A minibinder against Stenotrophomonas metallothionein

The binder covers two exposed strand edges of the target, a prokaryotic metallothionein from Stenotrophomonas, and the largely hydrophobic helical surface between them. All structures and binding outcomes here are computed predictions, not measurements.

Target sequence: MATCDVCGNAYRNSFTVTQGAVTGTFDSFECAIHAMAPRCAHCQCAVIGHGAERGGVVYCCEHCARHARG

Starting binder: SNNLRIDVEIIREESGDDDSGGVDFTWKLTMTFPETPEEVEKMRKSGELRKMAEKMTDDVERVSKYEWDADTDIDGRTMKLIIRPKPPS

The predicted pose of the binder on its target:
């Protein structure tokens, strides 16, 4: 059973996170954020908070939105 | 079973149907505690639930590098934490 030393054991032992049909087990909210966040359709980075949208597709920024389809 | 359960809903708010539209993502976390409602109420009164919500909000702020607004609602064994990104300043 691994714990996230970066978080300093900020949370209880472990917890489950469910999003729609997807469920994961985590012992760090930071790890859960990255696992559950929407992904940029161009660069695959997590989109946390603000992003861009083009044609209904989510990107991390306007730059990625423009480069995905030229 | 005996662990905290978090149900996550991420709500996309579109600015419109154009090529340069911005979107914001609101995170709604429904946290179901393994403790009884009476134990959760004690955690609320002691400030433990507030500290937990603050820490989770701090974590998302650190990861995202934005400031976020947070609202909490506690009912029985459940805490709903709704966090929204603030506009950049």
């Amino acid at each position: 059973m691994a714990t996230c030393d970066v978080c300093g054991n900020a949370y209880r032992n472990s917890f489950t996170v469910t999003q729609g049909a997807v469920t994961g087990t985590f012992d760090s909210f930071e790890c859960a954020i990255h696992a559950m966040a929407p992904r940029c359709a161009h660069c695959q980075c997590a989109v946390i908070g603000h992003g861009a949208e083009r044609g209904g597709v989510v990107y991390c920024c306007e730059h990625c939105a423009r480069h995905a389809r030229g | 079973s005996n662990n905290l359960r978090i149900d996550v809903e991420i709500i996309r708010e579109e600015s419109g149907d154009d090529d340069s539209g911005g979107v914001d993502f609101t995170w709604k976390l429904t946290m179901t505690f393994p403790e009884t409602p009476e134990e959760v109420e004690k955690m609320r009164k002691s400030g433990e639930l507030r500290k937990m919500a603050e820490k989770m909000t701090d974590d998302v702020e650190r990861v995202s590098k934005y400031e976020w607004d947070a609202d909490t609602d506690i009912d029985g064994r459940t805490m709903k934490l709704i966090i929204r990104p603030k506009p950049p300043s």

Binder strand 1 pairs with target T16 and T18, strand 2 pairs with target G49 and G51, and helix 2 lies across target F29, E30 and I33. Each mutant is compared with the parent sequence, meaning the best design so far.

1. D59F+R62N changes helix 2, where D59 grazes target F29, E30 and I33, and R62 forms a salt bridge with target E30. Basically, the pair pushes predicted binding downward. F59 packs against those target residues, but N62 has no stable contact and neighbouring packing recedes. The added ring probably cannot repay these losses.

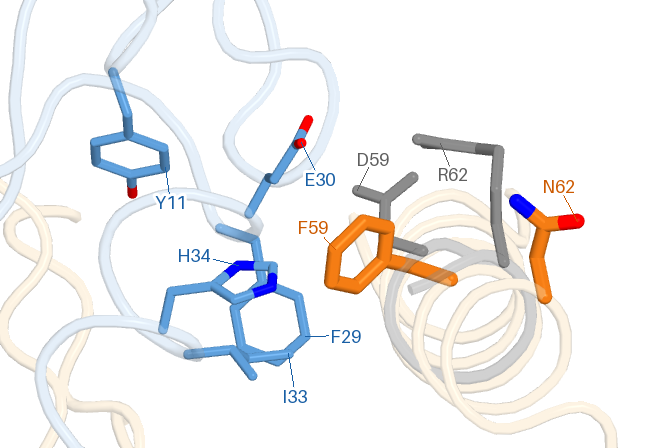
D59F+R62N beside target F29, E30 and I33, with old side chains gray, new ones orange and target residues blue. Throughout, dashed lines are the polar contacts of just the one model drawn; a bond that most other predictions lack is treated as absent in the text.

2. L4H+L29Q replaces a loop leucine resting on target F15 and a strand 2 leucine resting on target F29. For this mutant, the predicted strength of binding shrinks sharply. The binder cannot be placed reliably, so its new contacts are unknown. Polar side chains plausibly make poor partners for these aromatic rings.

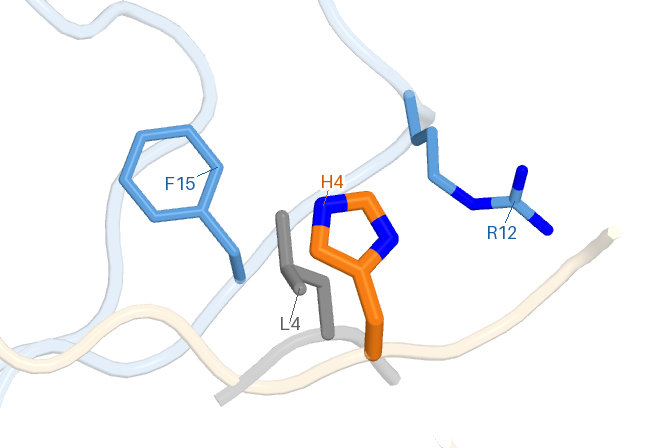
L4H, laid onto the parent sequence's pose, near target R12 and F15.

3. N3Q+D59L alters loop residue N3, which brushes target S14 and F15, and D59, at the fringe of target F29, E30 and I33. On this prediction, the pair would leave binding about the same. Q3 hydrogen-bonds to target S14 and L59 packs against the target helix, but binder V63 loses contacts there, perhaps cancelling any benefit.

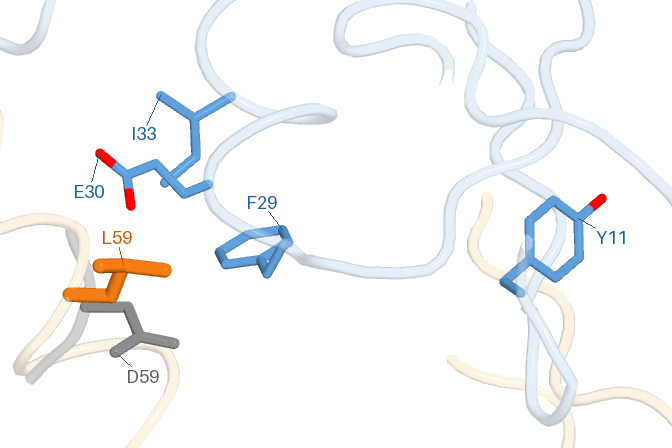
D59L with target F29, E30 and I33.

4. Y66E replaces a loop tyrosine lying against target H50. The Y66E mutant shows no real gain or loss in predicted binding. E66 still touches that histidine and adds a hydrogen bond to it, suggesting that a polar partner can stand in for the ring.

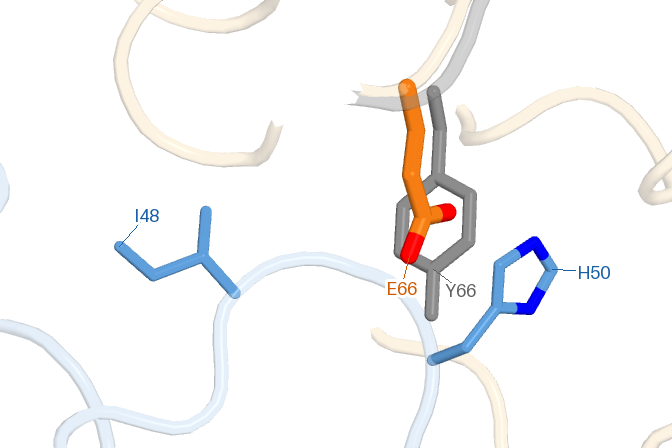
Y66E near target I48 and H50.

5. D24E+D59L lengthens strand 2 residue D24, which hydrogen-bonds to target H50, and replaces D59, which skims the target helix. For the binder carrying both, predicted association is disfavored relative to the parent sequence. E24 touches target H50 without the hydrogen bond. L59 gains packing, but binder R62 loses its salt bridge to target E30. Either polar loss could contribute.

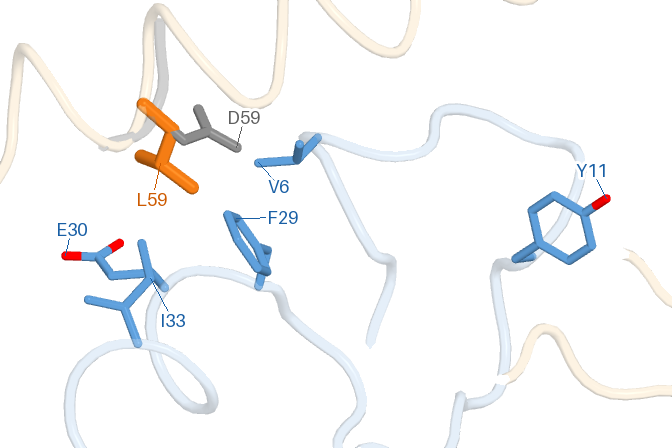
D59L among target V6, F29, E30 and I33.

6. F25L trims a strand 2 side chain that sits against target P38, V47, G49 and V58. Our model estimates that F25L boosts binding, and it is carried forward. L25 gives up target V58 but keeps the other contacts, including the backbone hydrogen bond to target G49. Leucine may fit more comfortably, though the contacts do not explain the gain.

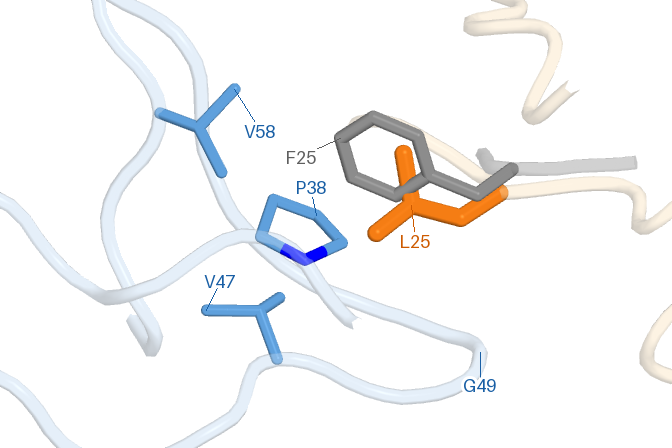
F25L against target P38, V47, G49 and V58.

7. G21L+V60L changes a loop glycine whose backbone pairs with target E53 and a helix 2 valine touching target I33. Basically, the pair pushes predicted binding upward, and both join the parent sequence. L21 keeps the pairing, lies against target E62 and R66, and adds a backbone hydrogen bond to that glutamate. L60 spans target F29 and I33. Either leucine could help by burying more surface.

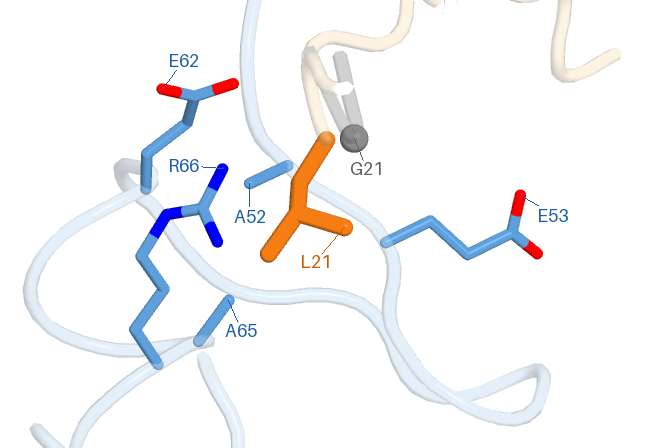
G21L near target E53, E62 and R66.

8. R12P+R62M removes the binder's salt bridges to target E53 and E30. In strand 1, binder R12 also touches target V58 and hydrogen-bonds to the backbone of target G56. For this mutant, computed binding strength shrinks greatly. P12 and M62 merely rest against their respective glutamates. Lost charge pairing is a likely cause, and proline may also disturb the strand.

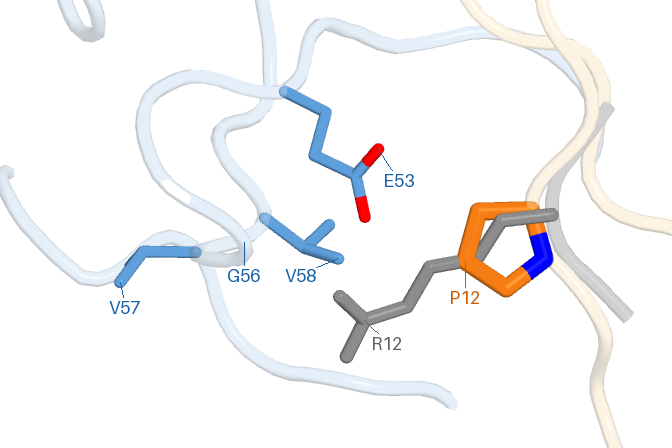
R12P with target E53, G56 and V58.

9. V23Y+P88Y replaces strand 2 residue V23, lying over target G51, A52 and E53, and loop residue P88, touching target H50. On this prediction, the pair would make binding much weaker. Y23 adds a hydrogen bond to the backbone of target A52, but Y88 finds no lasting partner and binder R12 loses target G56 and V58. The bulk of Y23 may displace that arginine.

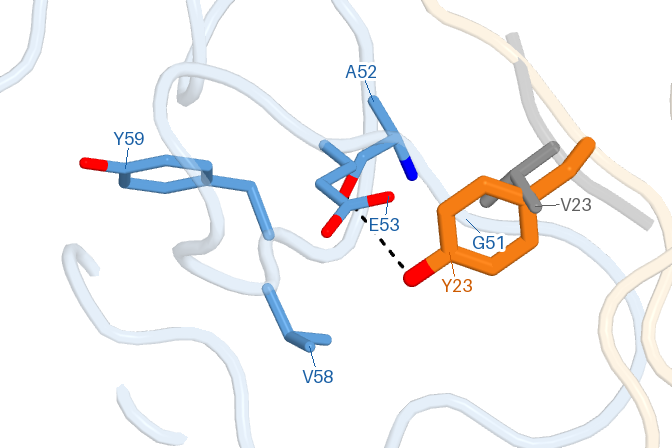
V23Y beside target G51, A52, E53 and V58.

10. K55E reverses the charge of a helix 2 residue that only brushes target V6. The K55E mutant is predicted to bring neither gain nor loss. E55 makes no persistent target contact, so the position is probably too peripheral for its charge to matter.

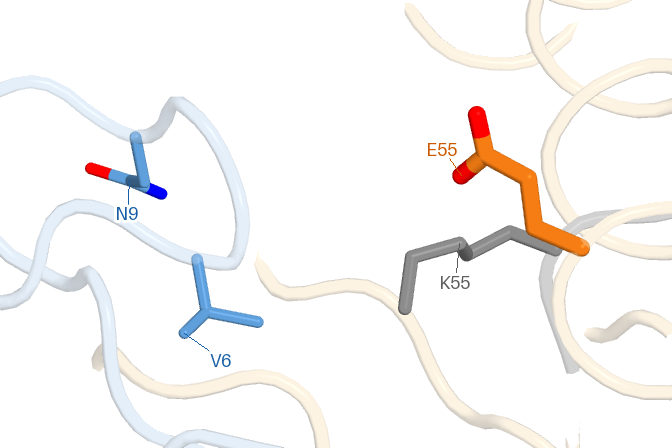
K55E near target V6 and N9.

11. L4F+R5S changes L4, which touches target Y11 and F15 and pairs with the backbone of target T16, and R5, which skims that threonine. For the binder carrying both, modelled association is less favorable than for the parent sequence. F4 retains only target F15, while S5 remains marginal. Losing the backbone pairing may loosen the start of strand 1.

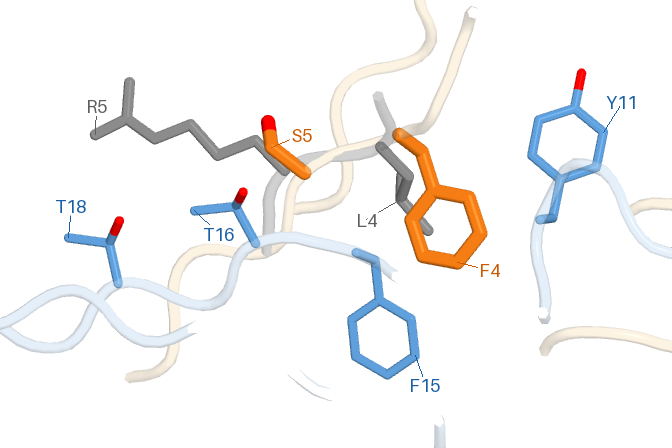
L4F+R5S with target Y11, F15 and T16.

12. V8L+G22R enlarges V8, which rests on target V17 from strand 1, and G22, whose backbone hydrogen-bonds to target E62 from strand 2. Our model estimates that the pair strengthens binding, and both are kept. L8 additionally reaches target Q19 and M36, while R22 forms a salt bridge with target E62. Fuller packing, charge pairing or both could be responsible.

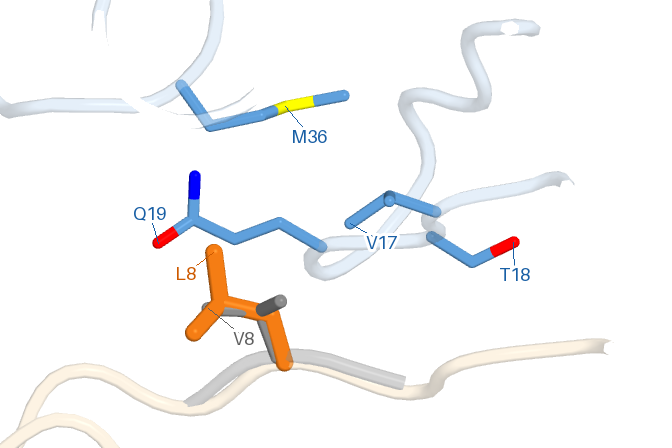
V8L against target V17, Q19 and M36.

13. R22K swaps the arginine paired with target E62 for another positive residue. Basically, R22K moves predicted binding neither up nor down. K22 touches the glutamate without a salt bridge, and binder S20 regains a hydrogen bond to it. The bridge therefore seems replaceable.

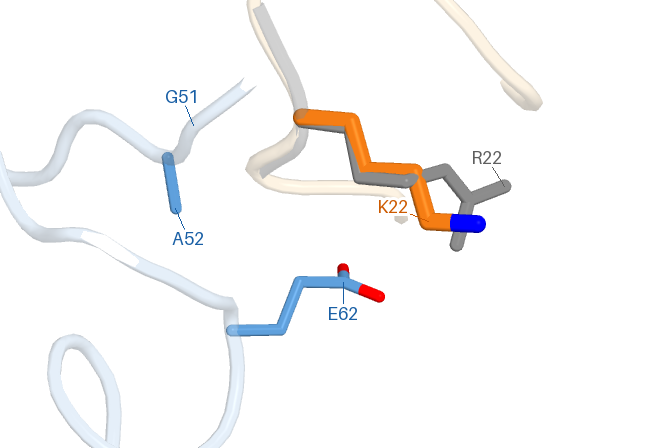
R22K near target G51, A52 and E62.

14. W27L replaces the strand 2 tryptophan covering target F29, I33 and A37. For the W27L mutant, the expected strength of binding shrinks. L27 only grazes target F29 and I33, so leucine appears too small to cover this hydrophobic patch from the strand.

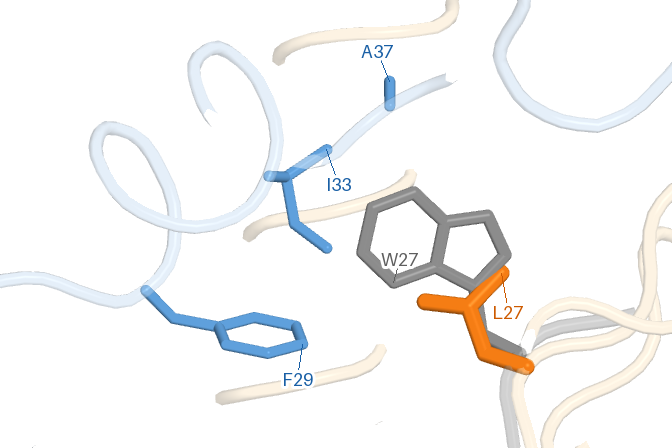
W27L facing target F29, I33 and A37.

15. S64F changes a helix 2 serine that sits against target I48. On this prediction, S64F would make binding far weaker. F64 keeps that contact and adds target I33, so lost contacts do not explain the result. The ring may crowd a space suited to a small residue.

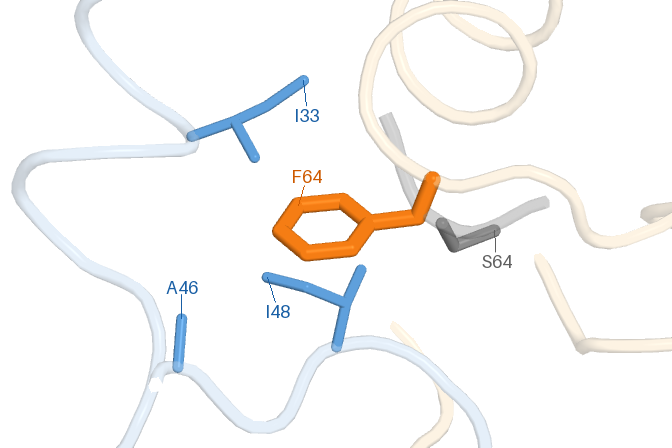
S64F beside target I33, A46 and I48.

16. R22V+D24Y replaces the strand 2 residues that form a salt bridge with target E62 and a hydrogen bond with target H50. This mutant is one to drop, as it is predicted to bind worse. Both interactions become simple packing, and binder P85, K86 and P88 lose hold of target H50. Since R22K tolerates losing the bridge, disruption around the histidine is the likelier cause.

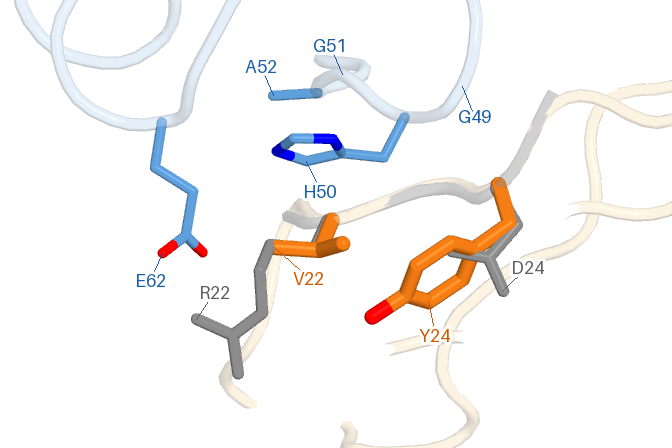
R22V+D24Y with target H50 and E62.

17. L25T+W27L alters L25, lying on target V47 and G49, and W27, covering target F29, I33 and A37. For the binder carrying both, predicted association is strongly disfavored relative to the parent sequence. T25 adds a hydrogen bond to the backbone of target G49 but loses target V47, and L27 again falls short. The drop exceeds that of W27L alone, suggesting that hydrophobic packing at position 25 matters too.

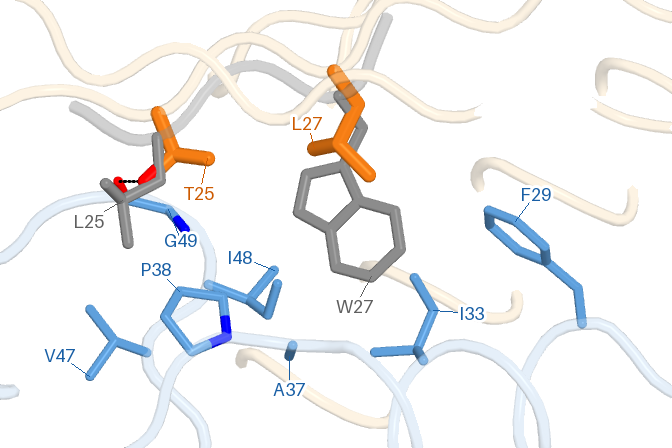
L25T+W27L near target F29, I33, V47 and G49.

18. S20Q+R22L changes loop residue S20, in glancing contact with target E62 and R66, and R22, bridged to that glutamate. Our model estimates that the pair leaves binding essentially unchanged. Both new side chains touch the target only lightly, again suggesting that this salt bridge is dispensable.

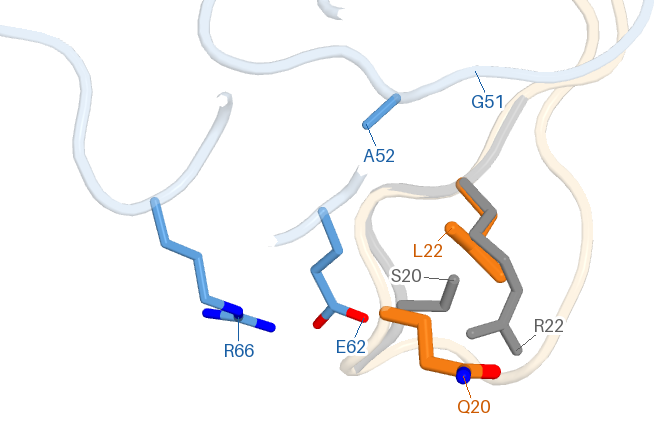
S20Q+R22L beside target G51, A52, E62 and R66.

19. V23N+L29I changes two strand 2 residues, V23 over target G51, A52 and E53, and L29 against target F29. Basically, the pair pushes predicted binding steeply downward. I29 keeps its contact. N23 gains hydrogen bonds to target A52 and E53 but packs less widely, and binder R12 loses its bond to target G56. The new bonds may not repay the cost of burying a polar amide.

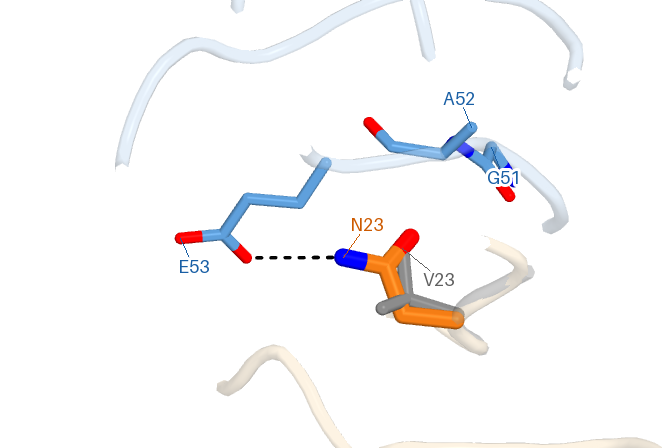
V23N over target G51, A52 and E53.

The best design is mutant 12, which carries V8L+G21L+G22R+F25L+V60L. It has a confidently modelled interface and is predicted to bind far better than the starting binder.

Final binder: SNNLRIDLEIIREESGDDDSLRVDLTWKLTMTFPETPEEVEKMRKSGELRKMAEKMTDDLERVSKYEWDADTDIDGRTMKLIIRPKPPS

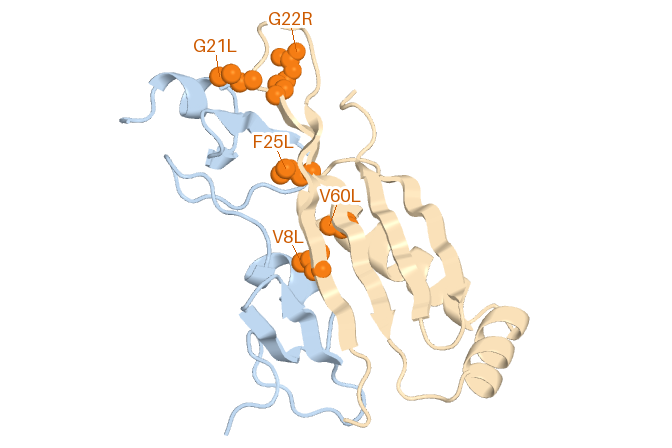
The final complex, with the target pale blue, the binder pale orange and side chains that differ from the start as orange spheres.

The predictions favor a binder that pairs its backbone with both target strand edges and fills the surface between them with hydrophobic side chains of matching size. Single mutations give the clearest guidance: leucine over phenylalanine at binder position 25, tryptophan over leucine at 27, and serine over phenylalanine at 64. Paired mutations support, less directly, leucines at binder positions 4, 8, 21 and 60, valine at 23 and a nonpolar residue at 29.

Around that core, the predictions favor keeping binder R12 against target E53 and G56, binder R62 against target E30, and binder D24 hydrogen-bonded to target H50, although none is tested alone. Binder positions 20, 22, 55 and 66 tolerate some change. The changes to avoid are polar replacements for the core hydrophobic residues, proline at 12, and bulky rings at 23 or 64, even when they offer a new contact.